# Tuning a minibinder against a DUF397 domain-containing protein

The target is a bacterial DUF397 domain-containing protein.

Target sequence: MKYDERACKFNMDTGCVELALQDGRKISIDCTGVEDALDVTMAQRSELDYLIYNDPLGYADLILNGDPEEYLKNAAGSHELED

Starting binder: SSYLPKRLLREFIERPTVSPEEAERYSQEFKRLAIEQGSDMQVHVDKDSTITVNYVPKDKLPPN

Co-folded model of the target and the binder:
Amino acid sequence: MKYDERACKFNMDTGCVELALQDGRKISIDCTGVEDALDVTMAQRSELDYLIYNDPLGYADLILNGDPEEYLKNAAGSHELED
Amino acid sequence: SSYLPKRLLREFIERPTVSPEEAERYSQEFKRLAIEQGSDMQVHVDKDSTITVNYVPKDKLPPN
Repeated sequence: MKYDERACKFNMDTGCVELALQDGRKISIDCTGVEDALDVTMAQRSELDYLIYNDPLGYADLILNGDPEEYLKNAAGSHELED
Repeated sequence: SSYLPKRLLREFIERPTVSPEEAERYSQEFKRLAIEQGSDMQVHVDKDSTITVNYVPKDKLPPN
């Protein structure tokens, strides 16, 4: 089941990405809580903030359906030579 | 780790509107995962409309 893409936004007052489902339910993701719990580096935090501000739907999909820890290991690029 | 709560959340999201009894069972299971598994992903299910997803550090256990 897909999300309602038109209803995904970042709420700066709460620090949450808010996502509506097609059946009328809503999901609220605490972005600050995610960044703190994942123990991200400054570069990884900037990567997540970029998604939050520029692609909140992609951020929500990553958190709910993906693996943000694995994404950040691959996308941050701070250790690309060790592999 | 957040694997188990994500799997349970995906199942809950993909189902059509569940009965109040089923919603309560999901809410209790999310609470159990946070406490017993030490999950850093916490999901709260309100009546009908709102699912809240938090990540909390393991040293901040959910309240009883």

Every structure and binding outcome described here is computed, not measured.

## L9M

Taken alone, the L9M variant is predicted to bind less tightly than the starting design, our first incumbent. L9 sits in the binder's first helix and only grazes the target's L64. With methionine there, the binder cannot be placed on the target with confidence. Leucine's branched, less flexible side chain may help position the helix, but so slight a contact does not explain the result. L9 stays.

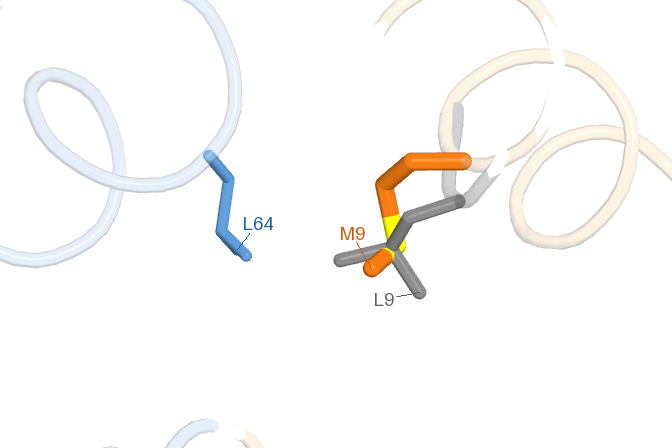
L9M beside the target's L64, with the old side chain in gray, the new one in orange and the target in blue. Only one of the repeated predictions is pictured each time, with dashes for its possible hydrogen bonds; some don't hold up in repeat predictions, and the text doesn't count them.

## D48W

Introducing D48W into the binder lowers its predicted affinity relative to the incumbent. D48 lies in a loop and makes no lasting contact with the target, and the tryptophan variant has no reliable bound arrangement, so the contacts offer no explanation. Aspartate often suits tight turns, and a bulky ring might disturb this one just ahead of the binder's second strand. D48 is retained.

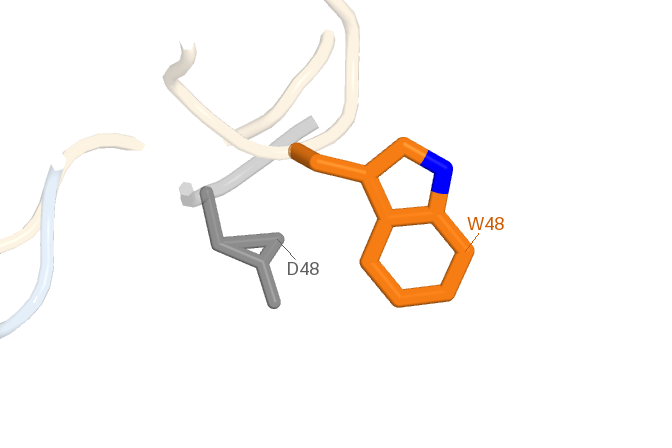
D48W, with no target residue near enough to be drawn.

## T50N

The thing to know about T50N is that it strengthens the modelled interaction with the target. In the incumbent, T50 on the second strand just brushes the target's K26, whereas asparagine forms a hydrogen bond to that residue's backbone. Its amide extends farther than threonine's hydroxyl, which plausibly brings the target's main chain within reach. T50N is carried forward in the new incumbent.

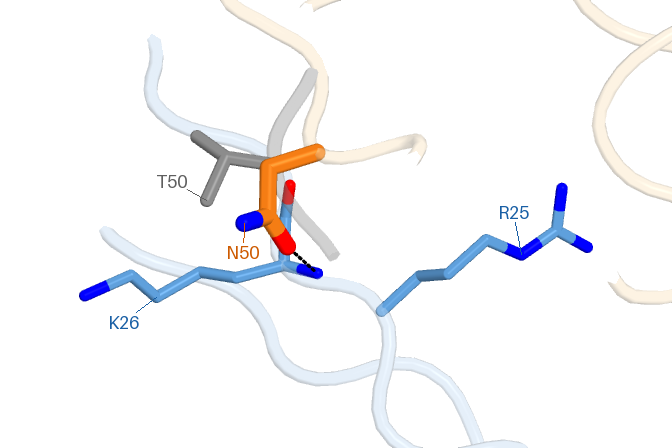
T50N alongside the target's R25 and K26.

## V53G

Introduced into the incumbent, V53G is a large setback for predicted binding. V53, on the second strand, does two jobs: its backbone hydrogen-bonds to the backbone of the target's S28 and D30, and its side chain rests against the target's I29. With glycine, no dependable complex emerges. Removing the side chain probably costs both the hydrophobic packing and the stiffness that helps the strands pair. Valine stays.

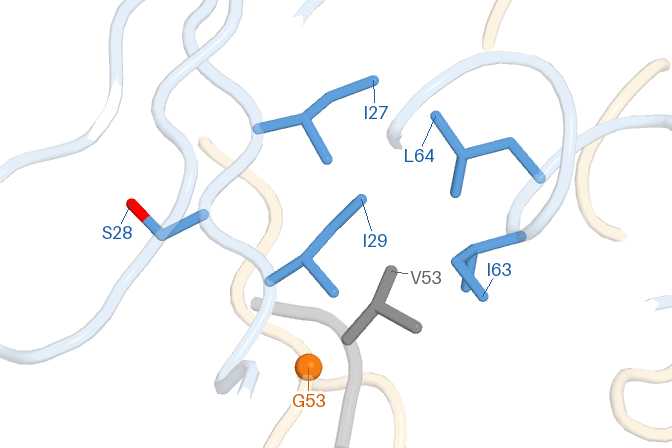
V53G among the target's I27, S28, I29, I63 and L64.

## N50Y

For N50Y, the computed verdict on binding is a step back from the incumbent. Tyrosine at this strand position lies against the target's K26 and S28, but gives up asparagine's hydrogen bond to the K26 backbone. Covering more surface apparently does not repay the loss of a well-placed polar contact, and N50 remains.

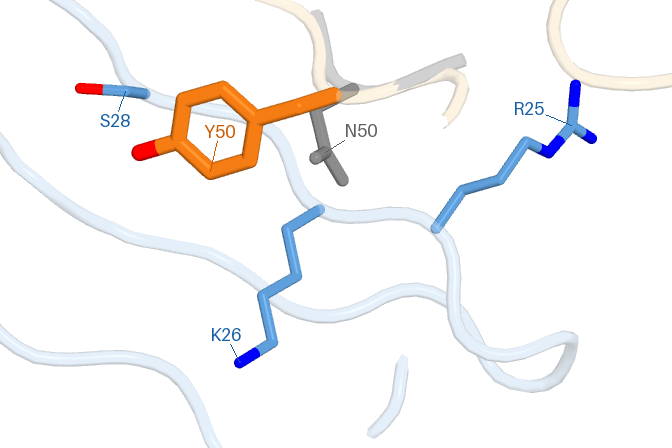
N50Y with the target's R25, K26 and S28.

## T17P

Benchmarked against the incumbent, the T17P variant ranks higher for predicted binding. T17, in the loop after the first helix, has no consistent partner on the target. Proline settles against the target's D23 and R25, and elsewhere the binder's R10 gains a hydrogen bond to the target's N65. Proline's ring restricts the backbone, so it may steady the loop while supplying a packing surface. T17P joins T50N in the incumbent.

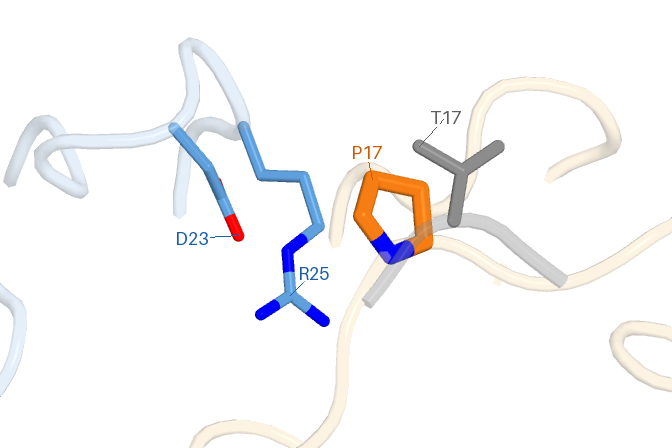
T17P next to the target's D23 and R25.

## V53T

On its own, V53T is expected to make binding weaker than the incumbent's. Threonine keeps the strand's backbone pairing with the target's S28 and still hydrogen-bonds to the D30 backbone, but the main-chain pairing with D30 and the packing against I29 disappear. The binder's R10 also loses its bond to the target's N65, and its P57 comes off the target's A37.

Threonine is nearly valine's shape, with a hydroxyl replacing a methyl, so the result suggests that this site prefers a nonpolar side chain. V53 is kept.

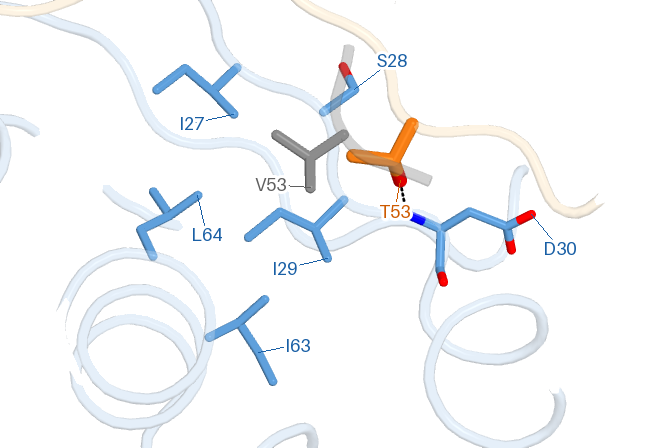
V53T surrounded by the target's I27, S28, I29, D30, I63 and L64.

## K6Q

Putting K6Q into the binder raises its computed affinity above the incumbent's. K6, in the first helix, hydrogen-bonds to the backbone of the target's G66. Glutamine bonds to the backbones of both I63 and G66 and nestles against L64 and N65. A target helix ends here, and helix ends tend to expose backbone groups, which a neutral amide may fit better than lysine's longer, charged side chain. K6Q is carried forward.

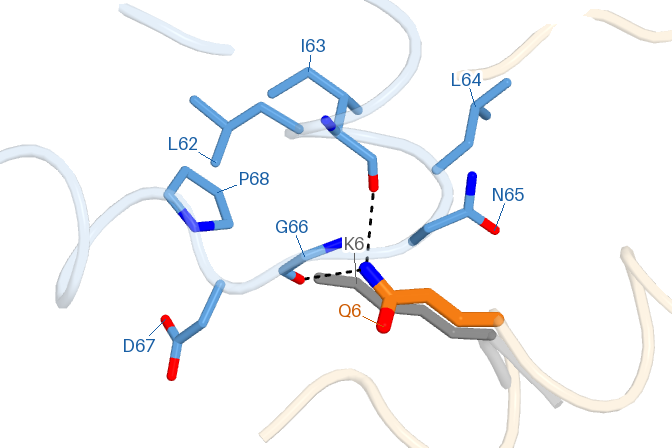
K6Q beside the target segment from L62 to P68.

## D40Q

What matters about D40Q is that it improves on the incumbent's predicted interaction. The loop residue D40 has only glancing contact with the target's A37, while glutamine hydrogen-bonds to the A37 backbone. Elsewhere, the binder's N54 gains a hydrogen bond to the target's D30, and its K58 forms a salt bridge with the target's E69.

In the starting design, D40 sits close to the similarly negative E69, so removing the charge may matter alongside the longer reach. D40Q becomes part of the incumbent.

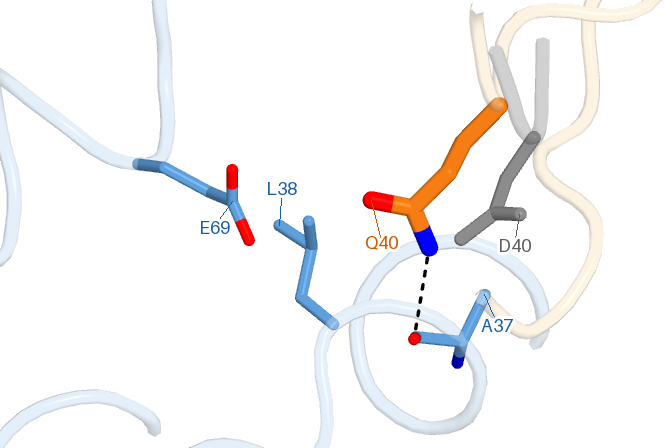
D40Q near the target's A37, L38 and E69.

## N50T

In this incumbent, N50T is a major setback for modelled binding. Restoring the original threonine trades the hydrogen bond to the target's K26 backbone for a faint touch. The binder's loop contacts change too: R15 loses its backbone hydrogen bond to the target's R25, and P17 leaves D23 and R25. The binder's F12 gains a backbone hydrogen bond to R25 and P16 leans against it, evidently without compensating.

The loss is larger than the earlier gain from T50N, perhaps because N50 now also supports the contacts of P17. Asparagine stays.

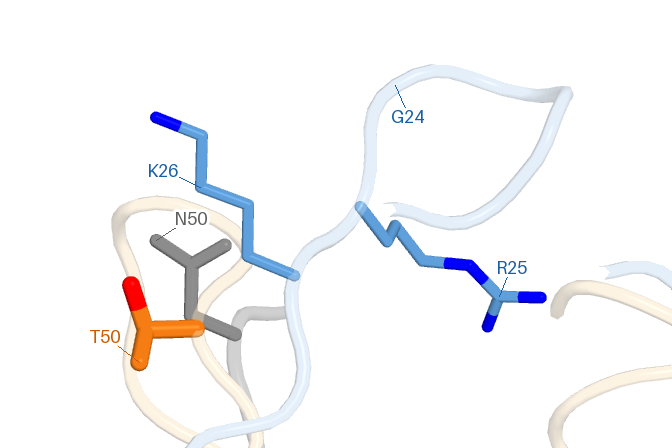
N50T with the target's G24, R25 and K26.

## N50G

N50G goes down as a regression from the incumbent in predicted binding. Glycine only skims the target's K26, and the hydrogen bond there is gone. Farther along the strand, the binder's N54 loses both its hydrogen bond and its packing with the target's D30, although the binder's I13 picks up contact with the target's I27. Threonine, tyrosine and glycine all lack asparagine's bond to K26, making it the likeliest reason that N50 holds its place.

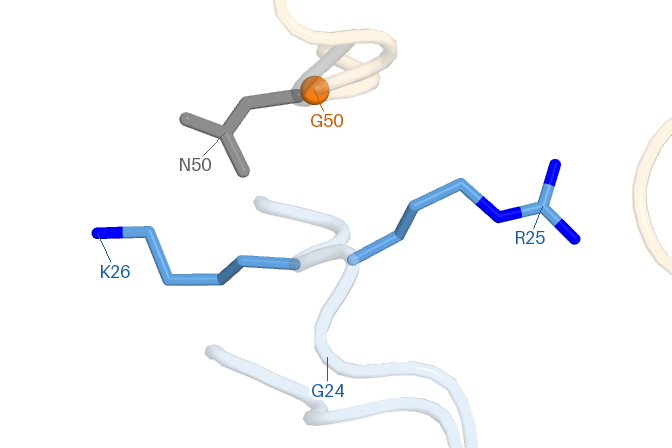
N50G opposite the target's G24, R25 and K26.

## Q40R

Compared with the incumbent, the Q40R variant ranks far lower for predicted binding. Arginine preserves this loop's hydrogen bond to the target's A37 backbone and adds a salt bridge to E69, while the binder's Y55 gains packing against the target's P68. However, the binder's K58 loses its own salt bridge to E69.

Arginine may be displacing a better-placed partner, though that exchange hardly accounts for the size of the drop. Q40 is retained.

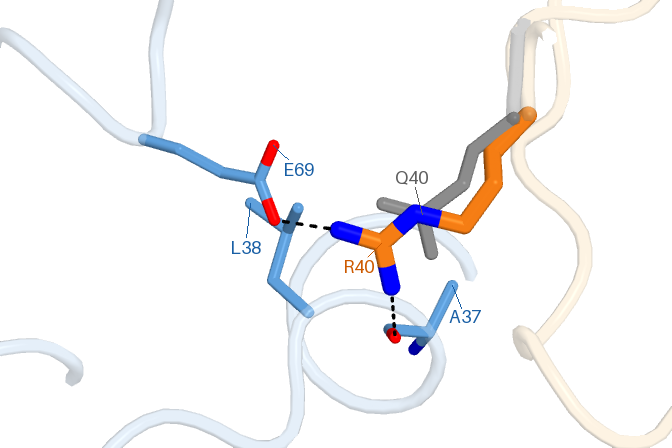
Q40R and the target's A37, L38 and E69.

## Q40Y

Taken by itself, the Q40Y variant is predicted to bind much less tightly than the incumbent. Tyrosine exchanges the hydrogen bond to the target's A37 backbone for packing against L38 and a hydrogen bond to E69. The binder's I13 and Y55 gain contact with the target's I27 and A37, respectively, but its N54 loses the hydrogen bond to D30 and its K58 loses the salt bridge.

Both large replacements engage E69 while K58 lets go of it, suggesting that position 40 does best when it leaves that glutamate alone. Glutamine stays.

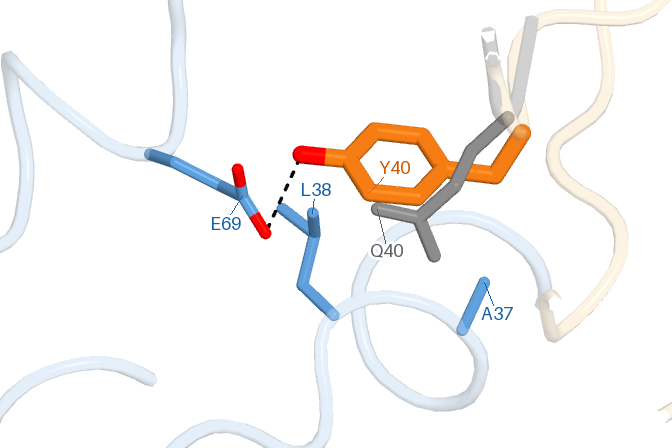
Q40Y beside the target's A37, L38 and E69.

## S49G

Introducing S49G into the incumbent sharply reduces its modelled affinity. S49, early in the second strand, sits against the target's R25, which glycine scarcely reaches. The binder also loses R15's backbone hydrogen bond to R25, P17's packing against the target's D23 and N54's hydrogen bond to the target's D30, while its I13 gains contact with the target's I27. Such scattered losses suggest that glycine's flexibility unsettles both the strand and the nearby loop. S49 is kept.

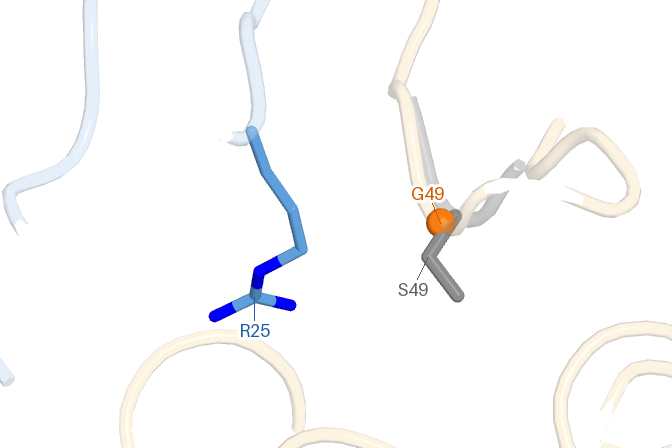
S49G next to the target's R25.

## V53K

The point to take from V53K is that it greatly weakens the predicted interaction relative to the incumbent. Valine pairs with the backbone of the target's S28 and D30 and fits against I29, whereas the lysine variant finds no convincing position on the target. A long, charged side chain is probably costly to bury on this hydrophobic patch. That reading agrees with glycine and threonine, which also lack valine's compact nonpolar bulk. V53 remains.

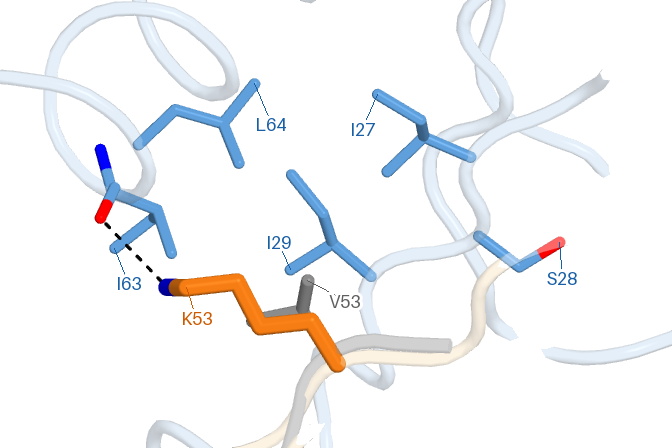
V53K amid the target's I27, S28, I29, I63 and L64.

## V56F

Placed in the incumbent, V56F is a setback for computed binding. This loop position makes only marginal contact with the target's A37, whether it holds valine or phenylalanine. The larger ring adds no useful packing, and the contacts do not reveal why it fares worse. V56 stays.

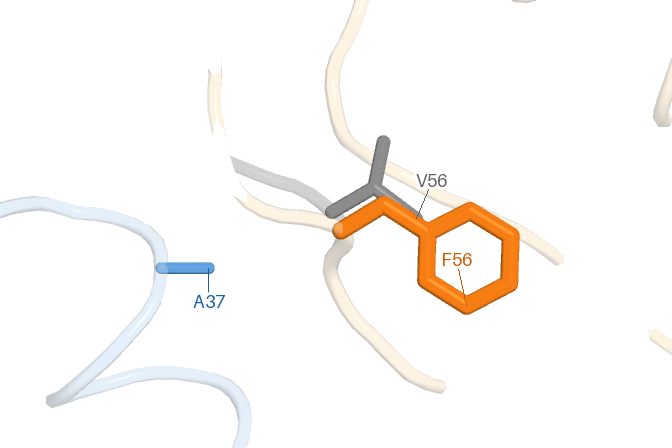
V56F near the target's A37.

## Q6T

For Q6T, the predicted result is a decline in binding from the incumbent. Glutamine reaches from the first helix to hydrogen-bond with the backbones of the target's I63 and G66 and lies along L64 and N65. Threonine manages only a light touch on L64. The binder's N54 also loses its hydrogen bond to the target's D30, while its I13 gains packing against the target's I27. Threonine is polar but probably too short to span the gap, and Q6 is retained.

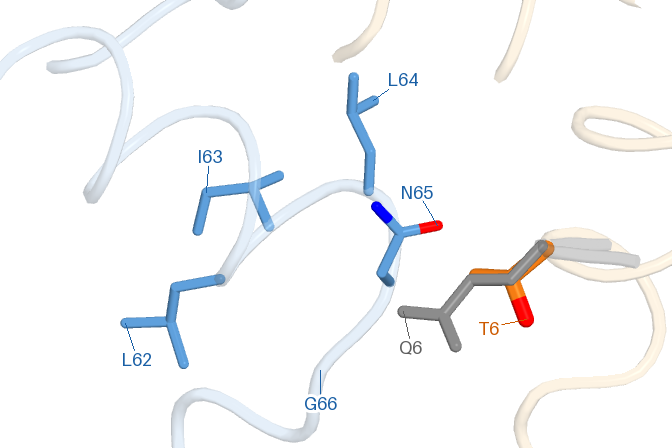
Q6T alongside the target's L62, I63, L64, N65 and G66.

## The final design

The best design in the series carries K6Q, T17P, D40Q and T50N. It ranks far above the start for predicted binding, and its interface is modelled with confidence.

Final binder: SSYLPQRLLREFIERPPVSPEEAERYSQEFKRLAIEQGSQMQVHVDKDSNITVNYVPKDKLPPN

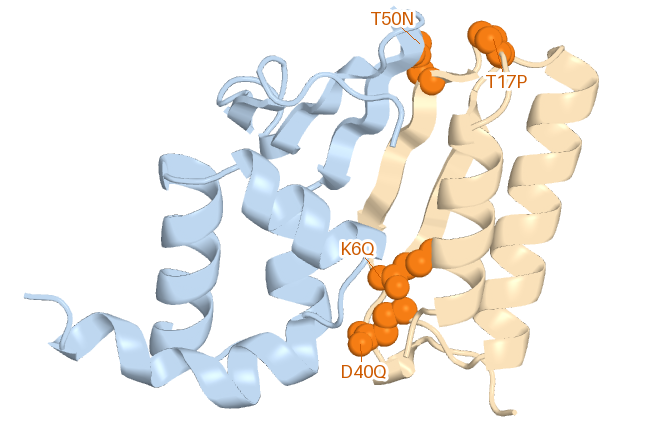
The whole final complex, with the target in pale blue, the binder in pale orange and the side chains that differ from the start as orange spheres.

## What this target wants from a binder

The predictions favor a binder strand paired with the target's K26 to D30. The binder's I51 and V53 supply the backbone hydrogen bonds and pack against the target's I27 and I29, with a compact, nonpolar side chain preferred at 53. Nearby, the binder does best with serine at 49 against the target's R25 and asparagine at 50 bonding to the K26 backbone. Its N54 engages the target's D30, while its Y55 and P57 cover the target's V34, L38 and A37.

Around that strand, the predictions favor neutral amides that reach the target's backbone: glutamine at binder position 6 for I63 and G66, and at 40 for A37, leaving the target's E69 to the binder's K58. They also favor proline at 17, which joins the binder's I13 and R15 around the target's R25.

The changes to avoid, on these predictions, are glycine in the pairing strand, polar or charged residues at 53, threonine at 6 or 50, and an acid or a large competitor for E69 at 40. Methionine at 9 is also disfavored, as is every aromatic replacement tried, at 40, 48, 50 and 56, even where the ring makes new contacts.